Client: What surface does this antibody Fv cover on its target, the Stigmatella glyoxalase/bleomycin resistance protein/dioxygenase?

The target is MNHLALVACDVPGMERFYRDYFGFQPGHGPGFLIGDRGFLLSIEPVEVPPEIPAWLHHGFHLASRSELLALHERMRERGVAMVEPVKEQGATVVFFCRDPGGYLVEVRARASP

The starting design is VH: QVQLQESGPGLVKPSETLSLTCTVSGFSLSGYNVHWVRQAPGKGLEWLGVIFFRGSEYYNTPFTSRLTISVDTSKNQFSLKLSSVTAADTAVYYCARELNTYIDHWGQGTLVTVSS VL: EIVLTQSPDFQSVTPKEKVTITCRASQSLGRFFHWYQQKPDQSPKLLIKHKSYLVSGIPSRFSGSGSGTDFTLTINSLEAEDAATYYCQQAFQLPLTFGQGTKLEIK

Folding the sequences together gives this model.
Amino acid sequence: MNHLALVACDVPGMERFYRDYFGFQPGHGPGFLIGDRGFLLSIEPVEVPPEIPAWLHHGFHLASRSELLALHERMRERGVAMVEPVKEQGATVVFFCRDPGGYLVEVRARASP
Amino acid sequence: QVQLQESGPGLVKPSETLSLTCTVSGFSLSGYNVHWVRQAPGKGLEWLGVIFFRGSEYYNTPFTSRLTISVDTSKNQFSLKLSSVTAADTAVYYCARELNTYIDHWGQGTLVTVSS
Amino acid sequence: EIVLTQSPDFQSVTPKEKVTITCRASQSLGRFFHWYQQKPDQSPKLLIKHKSYLVSGIPSRFSGSGSGTDFTLTINSLEAEDAATYYCQQAFQLPLTFGQGTKLEIK
Repeated sequence: MNHLALVACDVPGMERFYRDYFGFQPGHGPGFLIGDRGFLLSIEPVEVPPEIPAWLHHGFHLASRSELLALHERMRERGVAMVEPVKEQGATVVFFCRDPGGYLVEVRARASP
Repeated sequence: QVQLQESGPGLVKPSETLSLTCTVSGFSLSGYNVHWVRQAPGKGLEWLGVIFFRGSEYYNTPFTSRLTISVDTSKNQFSLKLSSVTAADTAVYYCARELNTYIDHWGQGTLVTVSS
Repeated sequence: EIVLTQSPDFQSVTPKEKVTITCRASQSLGRFFHWYQQKPDQSPKLLIKHKSYLVSGIPSRFSGSGSGTDFTLTINSLEAEDAATYYCQQAFQLPLTFGQGTKLEIK
């Protein structure tokens, strides 16, 4: 998989979210972001928020438990909408939040390096 | 059509466990977050907790020691157990389905009275 | 925990009047804010989602507005069937919370 396209009413807010928390860099114009290994994230403007299925989500795998916990705290301090709190399940640690467009975002890491 | 229906005893003795079941139809529990909300007579709505589509639970702070929410997706049912009840737990109990942060369908509600 | 404070708690209203109900949040909510209507002896019903988006089947006399911490529900020409209690709700973070409710009665 090499790209994801989302729609949003607040494209600048969506761009800031993915740059600030997931290390995306500006792409070739408004609404385009470039992640690891050239992964393309595009955010296209709409006037009405889409209906998103309750289970539909995308996710990020972080290198460590300590990175996940640090990100979670930084998101909470800066007012990111939180969904499922941090839970450790077997060999993994996970939480869910929402981006400014209302998309569900899963953040996951291995519980030990 | 999406429907949720609460069932369980209407009368529970103090110190015992309140137990309710929500039977759903028109959707799969494995795809939705479902909630319990209660309303004491003449009072506002009080959120009790949620079970997420992945099966994890989160309870409102006052209830973390007494409340259990569970799901049986094969029966299209989820349930509430509230232990050590008092008269303060007398309320109408609603089960509810969440769609993308808002509750789009509510059950009809069932009155549970806690009385000696 | 996010506190939602509605105003007024109660209002006696005349049909055809414009009615405004406010809800103030203890912190900014983004779009994660919804309105519910509860008629006497009934379950709550979703009225407006995401601050301002009217749910299918709800009459167009209802509208929602606001941003940040301040939100408003408006009924532009009240009808007798609108006598109910109205609740705001935040879904920005757990635990989910409701406002205390605003009861509208017909004069």

Consultant: It covers mostly loops, around V48 to H57, G79 to P85 and G101, plus strand residues such as F96 and R98. Binder residues carry VH or VL, target residues have no prefix, and numbering is sequential along each chain. All structures and binding outcomes here are computed predictions, not measurements.

Client: VL K49 forms a salt bridge with E51, and VL Y53 rests on V48 and P49. Are VL K49Y and VL Y53D together likely to harm binding?

Consultant: Yes, likely very harmful, so the starting design remains the reference, our best so far. No reliable pose emerges. Losing the salt bridge or putting an acid beside nonpolar residues could each be responsible.

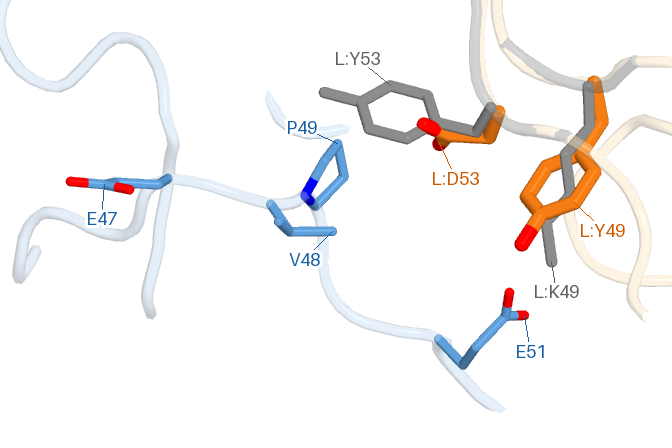
VL K49Y and VL Y53D laid onto the earlier pose near V48, P49 and E51, with old side chains gray, new ones orange and target residues blue. Dashes in these pictures mark polar contacts in a single prediction; the text goes by what most predictions agree on, which may be fewer bonds.

Client: VL Q93 grazes M82, while VL L94 grazes M82, V83 and P85. Any binding benefit from VL Q93L with VL L94I?

Consultant: None. The pair is a large predicted liability and leaves the binder's placement uncertain. Such light contacts don't explain the loss.

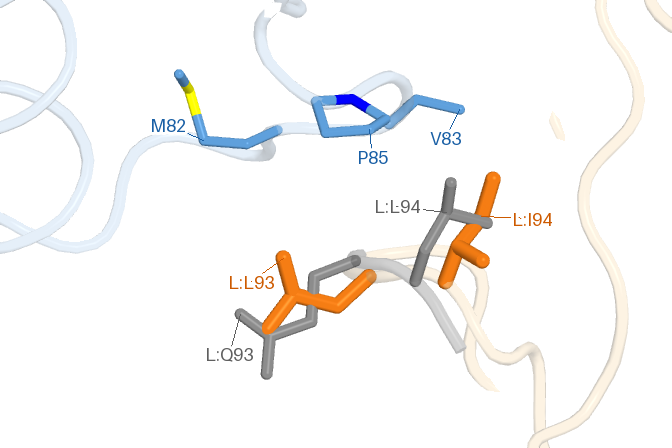
VL Q93L and VL L94I near M82, V83 and P85.

Client: VL F92 lies against G79, V80 and A81, and its backbone hydrogen-bonds to that of M82. True or false: VL F92W would outperform the reference.

Consultant: False, they are predicted to tie. Tryptophan covers the same residues and bonds to the G79 backbone, but the M82 bond disappears, as does one between VH N100 and R98. Gains and losses may cancel.

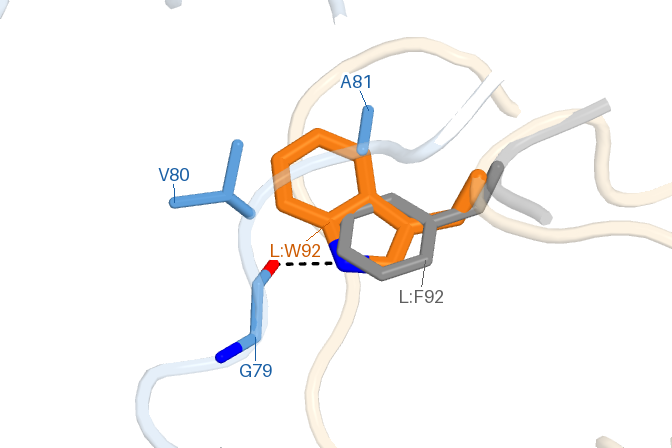
VL F92W beside G79, V80 and A81.

Client: VH S56 hydrogen-bonds to E84 and touches K87, while VH Y102 brushes E51. Which way does affinity move with VH S56H and VH Y102R?

Consultant: Sharply downward in the prediction, with no dependable pose. Histidine may be too bulky for serine's place, but this step cannot separate the substitutions.

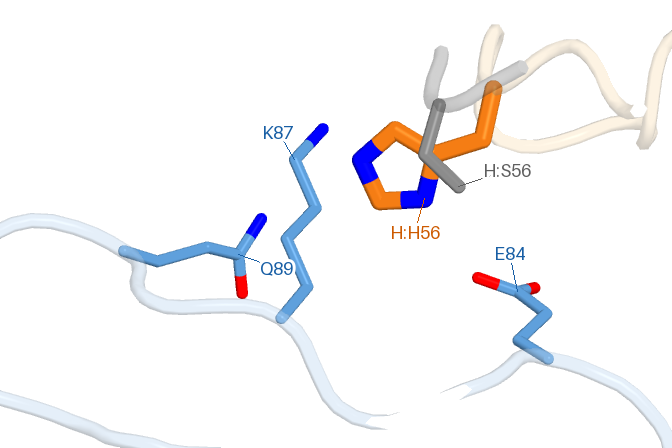
VH S56H near E84, K87 and Q89.

Client: Take that serine by E84 again, and the leucine skimming M82, V83 and P85. Is VH S56D with VL L94A likely to hurt?

Consultant: Yes, it likely weakens binding, and the new contacts are uncertain. Aspartate could repel E84, though shortening the leucine may also cost something.

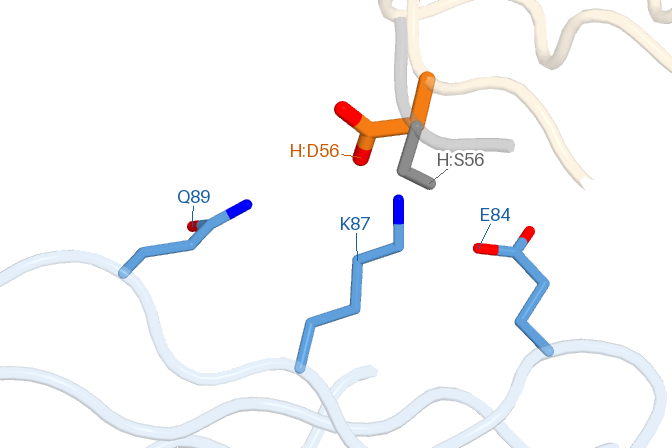
VH S56D near E84, K87 and Q89.

Client: VH F52 sits against V83 and E84. Any benefit from VH F52K?

Consultant: None, it's a severe predicted liability, without a trustworthy pose. Lysine could in principle pair with E84, but the ring's nonpolar face probably matters more.

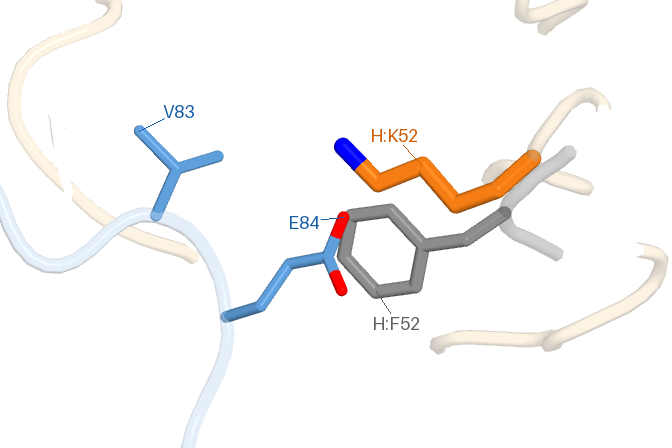
VH F52K beside V83 and E84.

Client: VL Y53 leans on V48 and P49. True or false: VL Y53F would bind better than the reference.

Consultant: False, a tie is expected. Phenylalanine keeps those contacts, suggesting that the hydroxyl adds little.

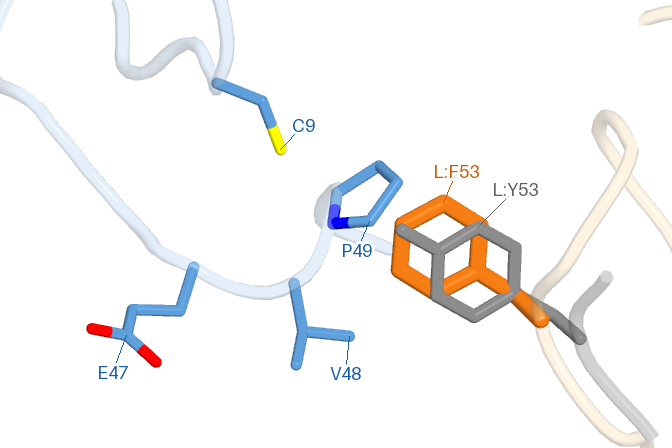
VL Y53F near E47, V48 and P49.

Client: VH R54 lies on F96, close to the like charge of R108. Where does affinity go with VH R54I?

Consultant: Predicted affinity drops steeply, and no clear pose remains. Any relief from repulsion seems outweighed, perhaps because arginine's reach and charge suit a site that also includes E84.

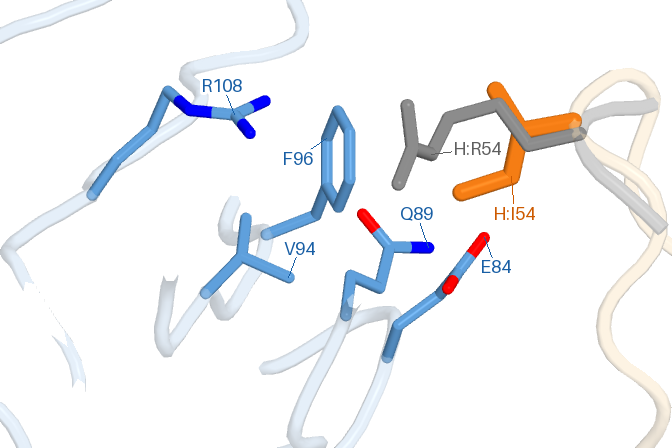
VH R54I among E84, F96 and R108.

Client: Back at the phenylalanine against V83 and E84, is VH F52H likely to be harmful?

Consultant: Yes, likely very harmful. The complex can't be modelled reliably, but a smaller, more polar ring apparently cannot replace phenylalanine here.

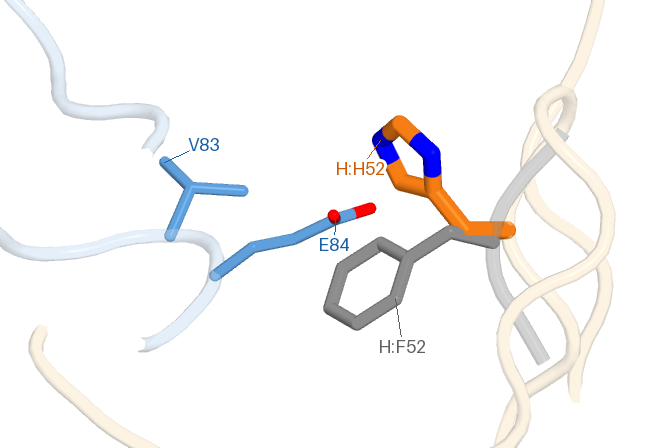
VH F52H beside V83 and E84.

Client: VH F52 meets V83 and E84, and VH R54 meets F96. Any gain from combining VH F52R and VH R54Y?

Consultant: None. Computed binding is far worse and the pose unresolved. That fits the single substitutions at both positions: an arginine and an aromatic ring seem unable to trade places.

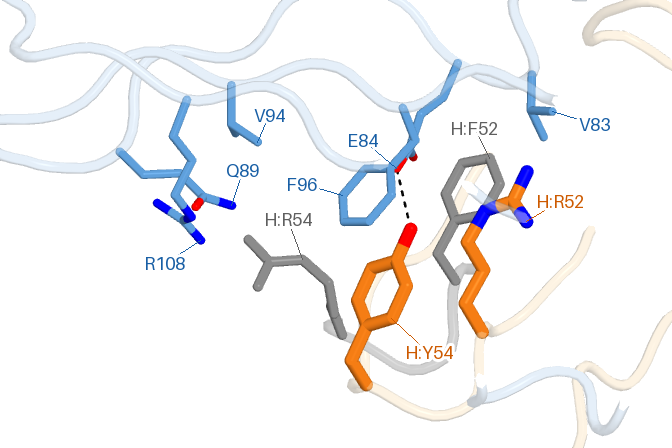
VH F52R and VH R54Y near V83, E84, F96 and R108.

Client: VH F53 nestles against W55, H57 and L104. True or false: VH F53W would outperform the reference, still the starting design.

Consultant: True, by a large predicted margin, and it becomes the reference. Tryptophan keeps W55 and H57, trades L104 for A54, and hydrogen-bonds to the A54 backbone. Its broader ring and NH donor, which phenylalanine lacks, plausibly explain the gain.

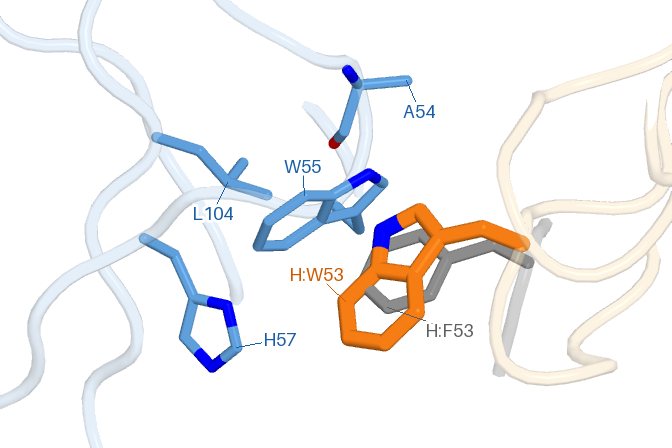
VH F53W among A54, W55, H57 and L104.

Client: VH Y102 only just reaches E51. Which way does affinity move with VH Y102H?

Consultant: Predicted affinity stays put, so tyrosine is retained. Histidine also just skims E51, probably too lightly to matter.

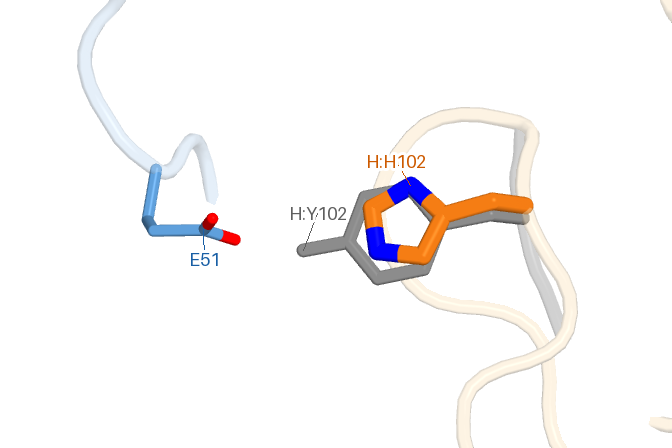
VH Y102H near E51.

Client: VL R31 touches P49 and G101 and bonds to the G101 backbone, while VL Y53 covers V48 and P49. Are VL R31M and VL Y53H together likely to hurt?

Consultant: No, they are likely beneficial, and both enter the reference. Methionine gives up the hydrogen bond but lies along P49, G101 and G102, and histidine keeps tyrosine's contacts. A flexible nonpolar chain may suit this proline and glycine surface, though neither substitution can be credited alone.

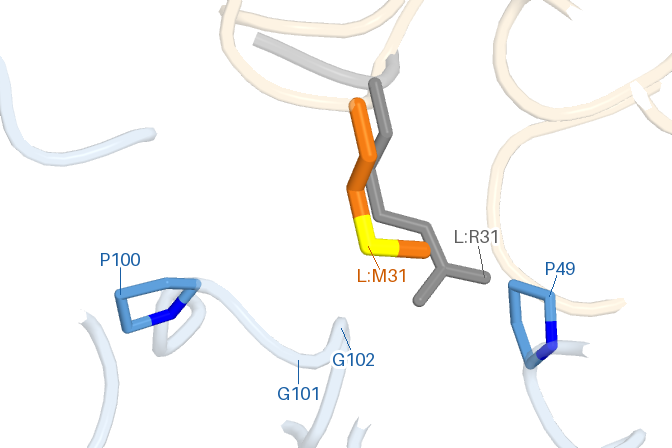
VL R31M near P49, P100, G101 and G102.

Client: VH N100 contacts I52 and hydrogen-bonds to R98. Any benefit from VH N100S?

Consultant: Yes, a predicted benefit, and it joins the reference. Serine bonds to the I52 backbone instead. VH L99 gains contact with E51, while VL M31 loses G102. The smaller side chain may let its loop settle more comfortably against the target.

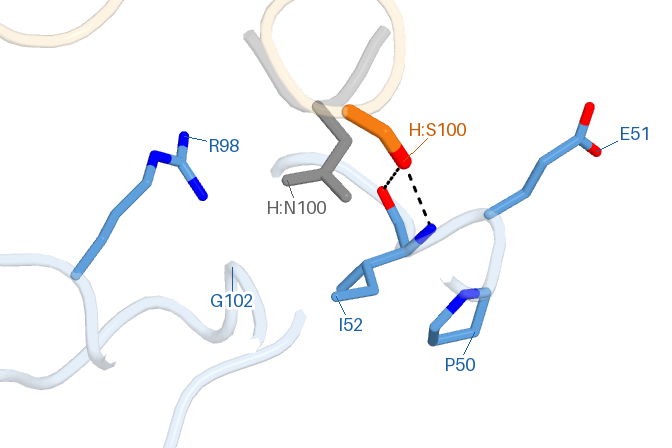
VH N100S near E51, I52 and R98.

Client: VL F92 still spans G79, V80 and A81, with its backbone bond to M82. True or false: VL F92H would beat the reference.

Consultant: False, they tie in the prediction, and phenylalanine stays. Histidine keeps A81 and the M82 bond and adds a bond to the G79 backbone, perhaps offsetting its reduced nonpolar contact.

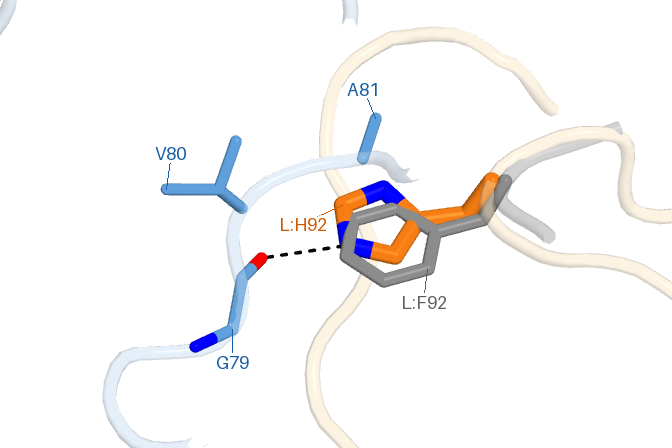
VL F92H beside G79, V80 and A81.

Client: VL L94 now lightly brushes M82 and V83. Where does affinity go with VL L94T?

Consultant: Downward, as modelled, so leucine stays. Threonine touches V83 and bonds to its backbone, but VH L99 loses contact with E51. The new bond may not repay that loss and the cost of taking a hydroxyl out of water.

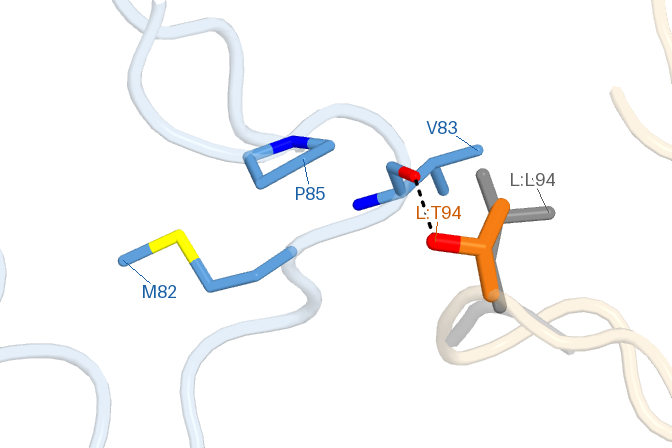
VL L94T near M82, V83 and P85.

Client: Which design is best overall?

Consultant: The one carrying VH F53W, VH N100S, VL R31M and VL Y53H. It is predicted to bind far better than the start, with a confidently modelled interface.

Its sequence is VH: QVQLQESGPGLVKPSETLSLTCTVSGFSLSGYNVHWVRQAPGKGLEWLGVIFWRGSEYYNTPFTSRLTISVDTSKNQFSLKLSSVTAADTAVYYCARELSTYIDHWGQGTLVTVSS VL: EIVLTQSPDFQSVTPKEKVTITCRASQSLGMFFHWYQQKPDQSPKLLIKHKSHLVSGIPSRFSGSGSGTDFTLTINSLEAEDAATYYCQQAFQLPLTFGQGTKLEIK

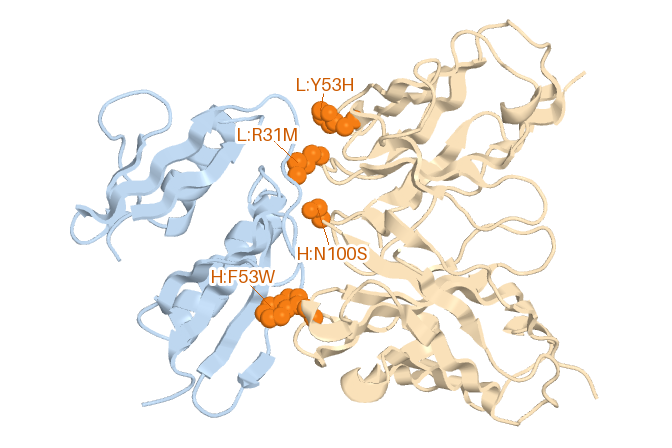
The whole final complex, with the target pale blue, the binder pale orange and side chains that differ from the start as orange spheres.

Client: What does this target want from a binder?

Consultant: The predictions favor aromatic faces against its loops, with well-placed bonds to its backbone. That means phenylalanine at VH 52 against V83 and E84, tryptophan at VH 53 against A54, W55 and H57, and a small polar serine at VH 100 by I52. They favor keeping VH R54, which lies on F96 and forms a salt bridge with E84 in the final model. VH S56 also bonds to E84, VH E98 pairs with R98, and VL K49 pairs with E51, though their individual worth is untested.

Around P49, they favor VL M31 and VL H53 as a pair. VL 53 also accepts phenylalanine in place of tyrosine, and VL 92 tolerates tryptophan or histidine without gain. They argue against charged or polar residues at VH 52, isoleucine at VH 54 and threonine at VL 94. On the weaker evidence of paired substitutions, they also favor keeping acids away from VH 56 and VL 53, and leaving the partners of E51 and E84 in place.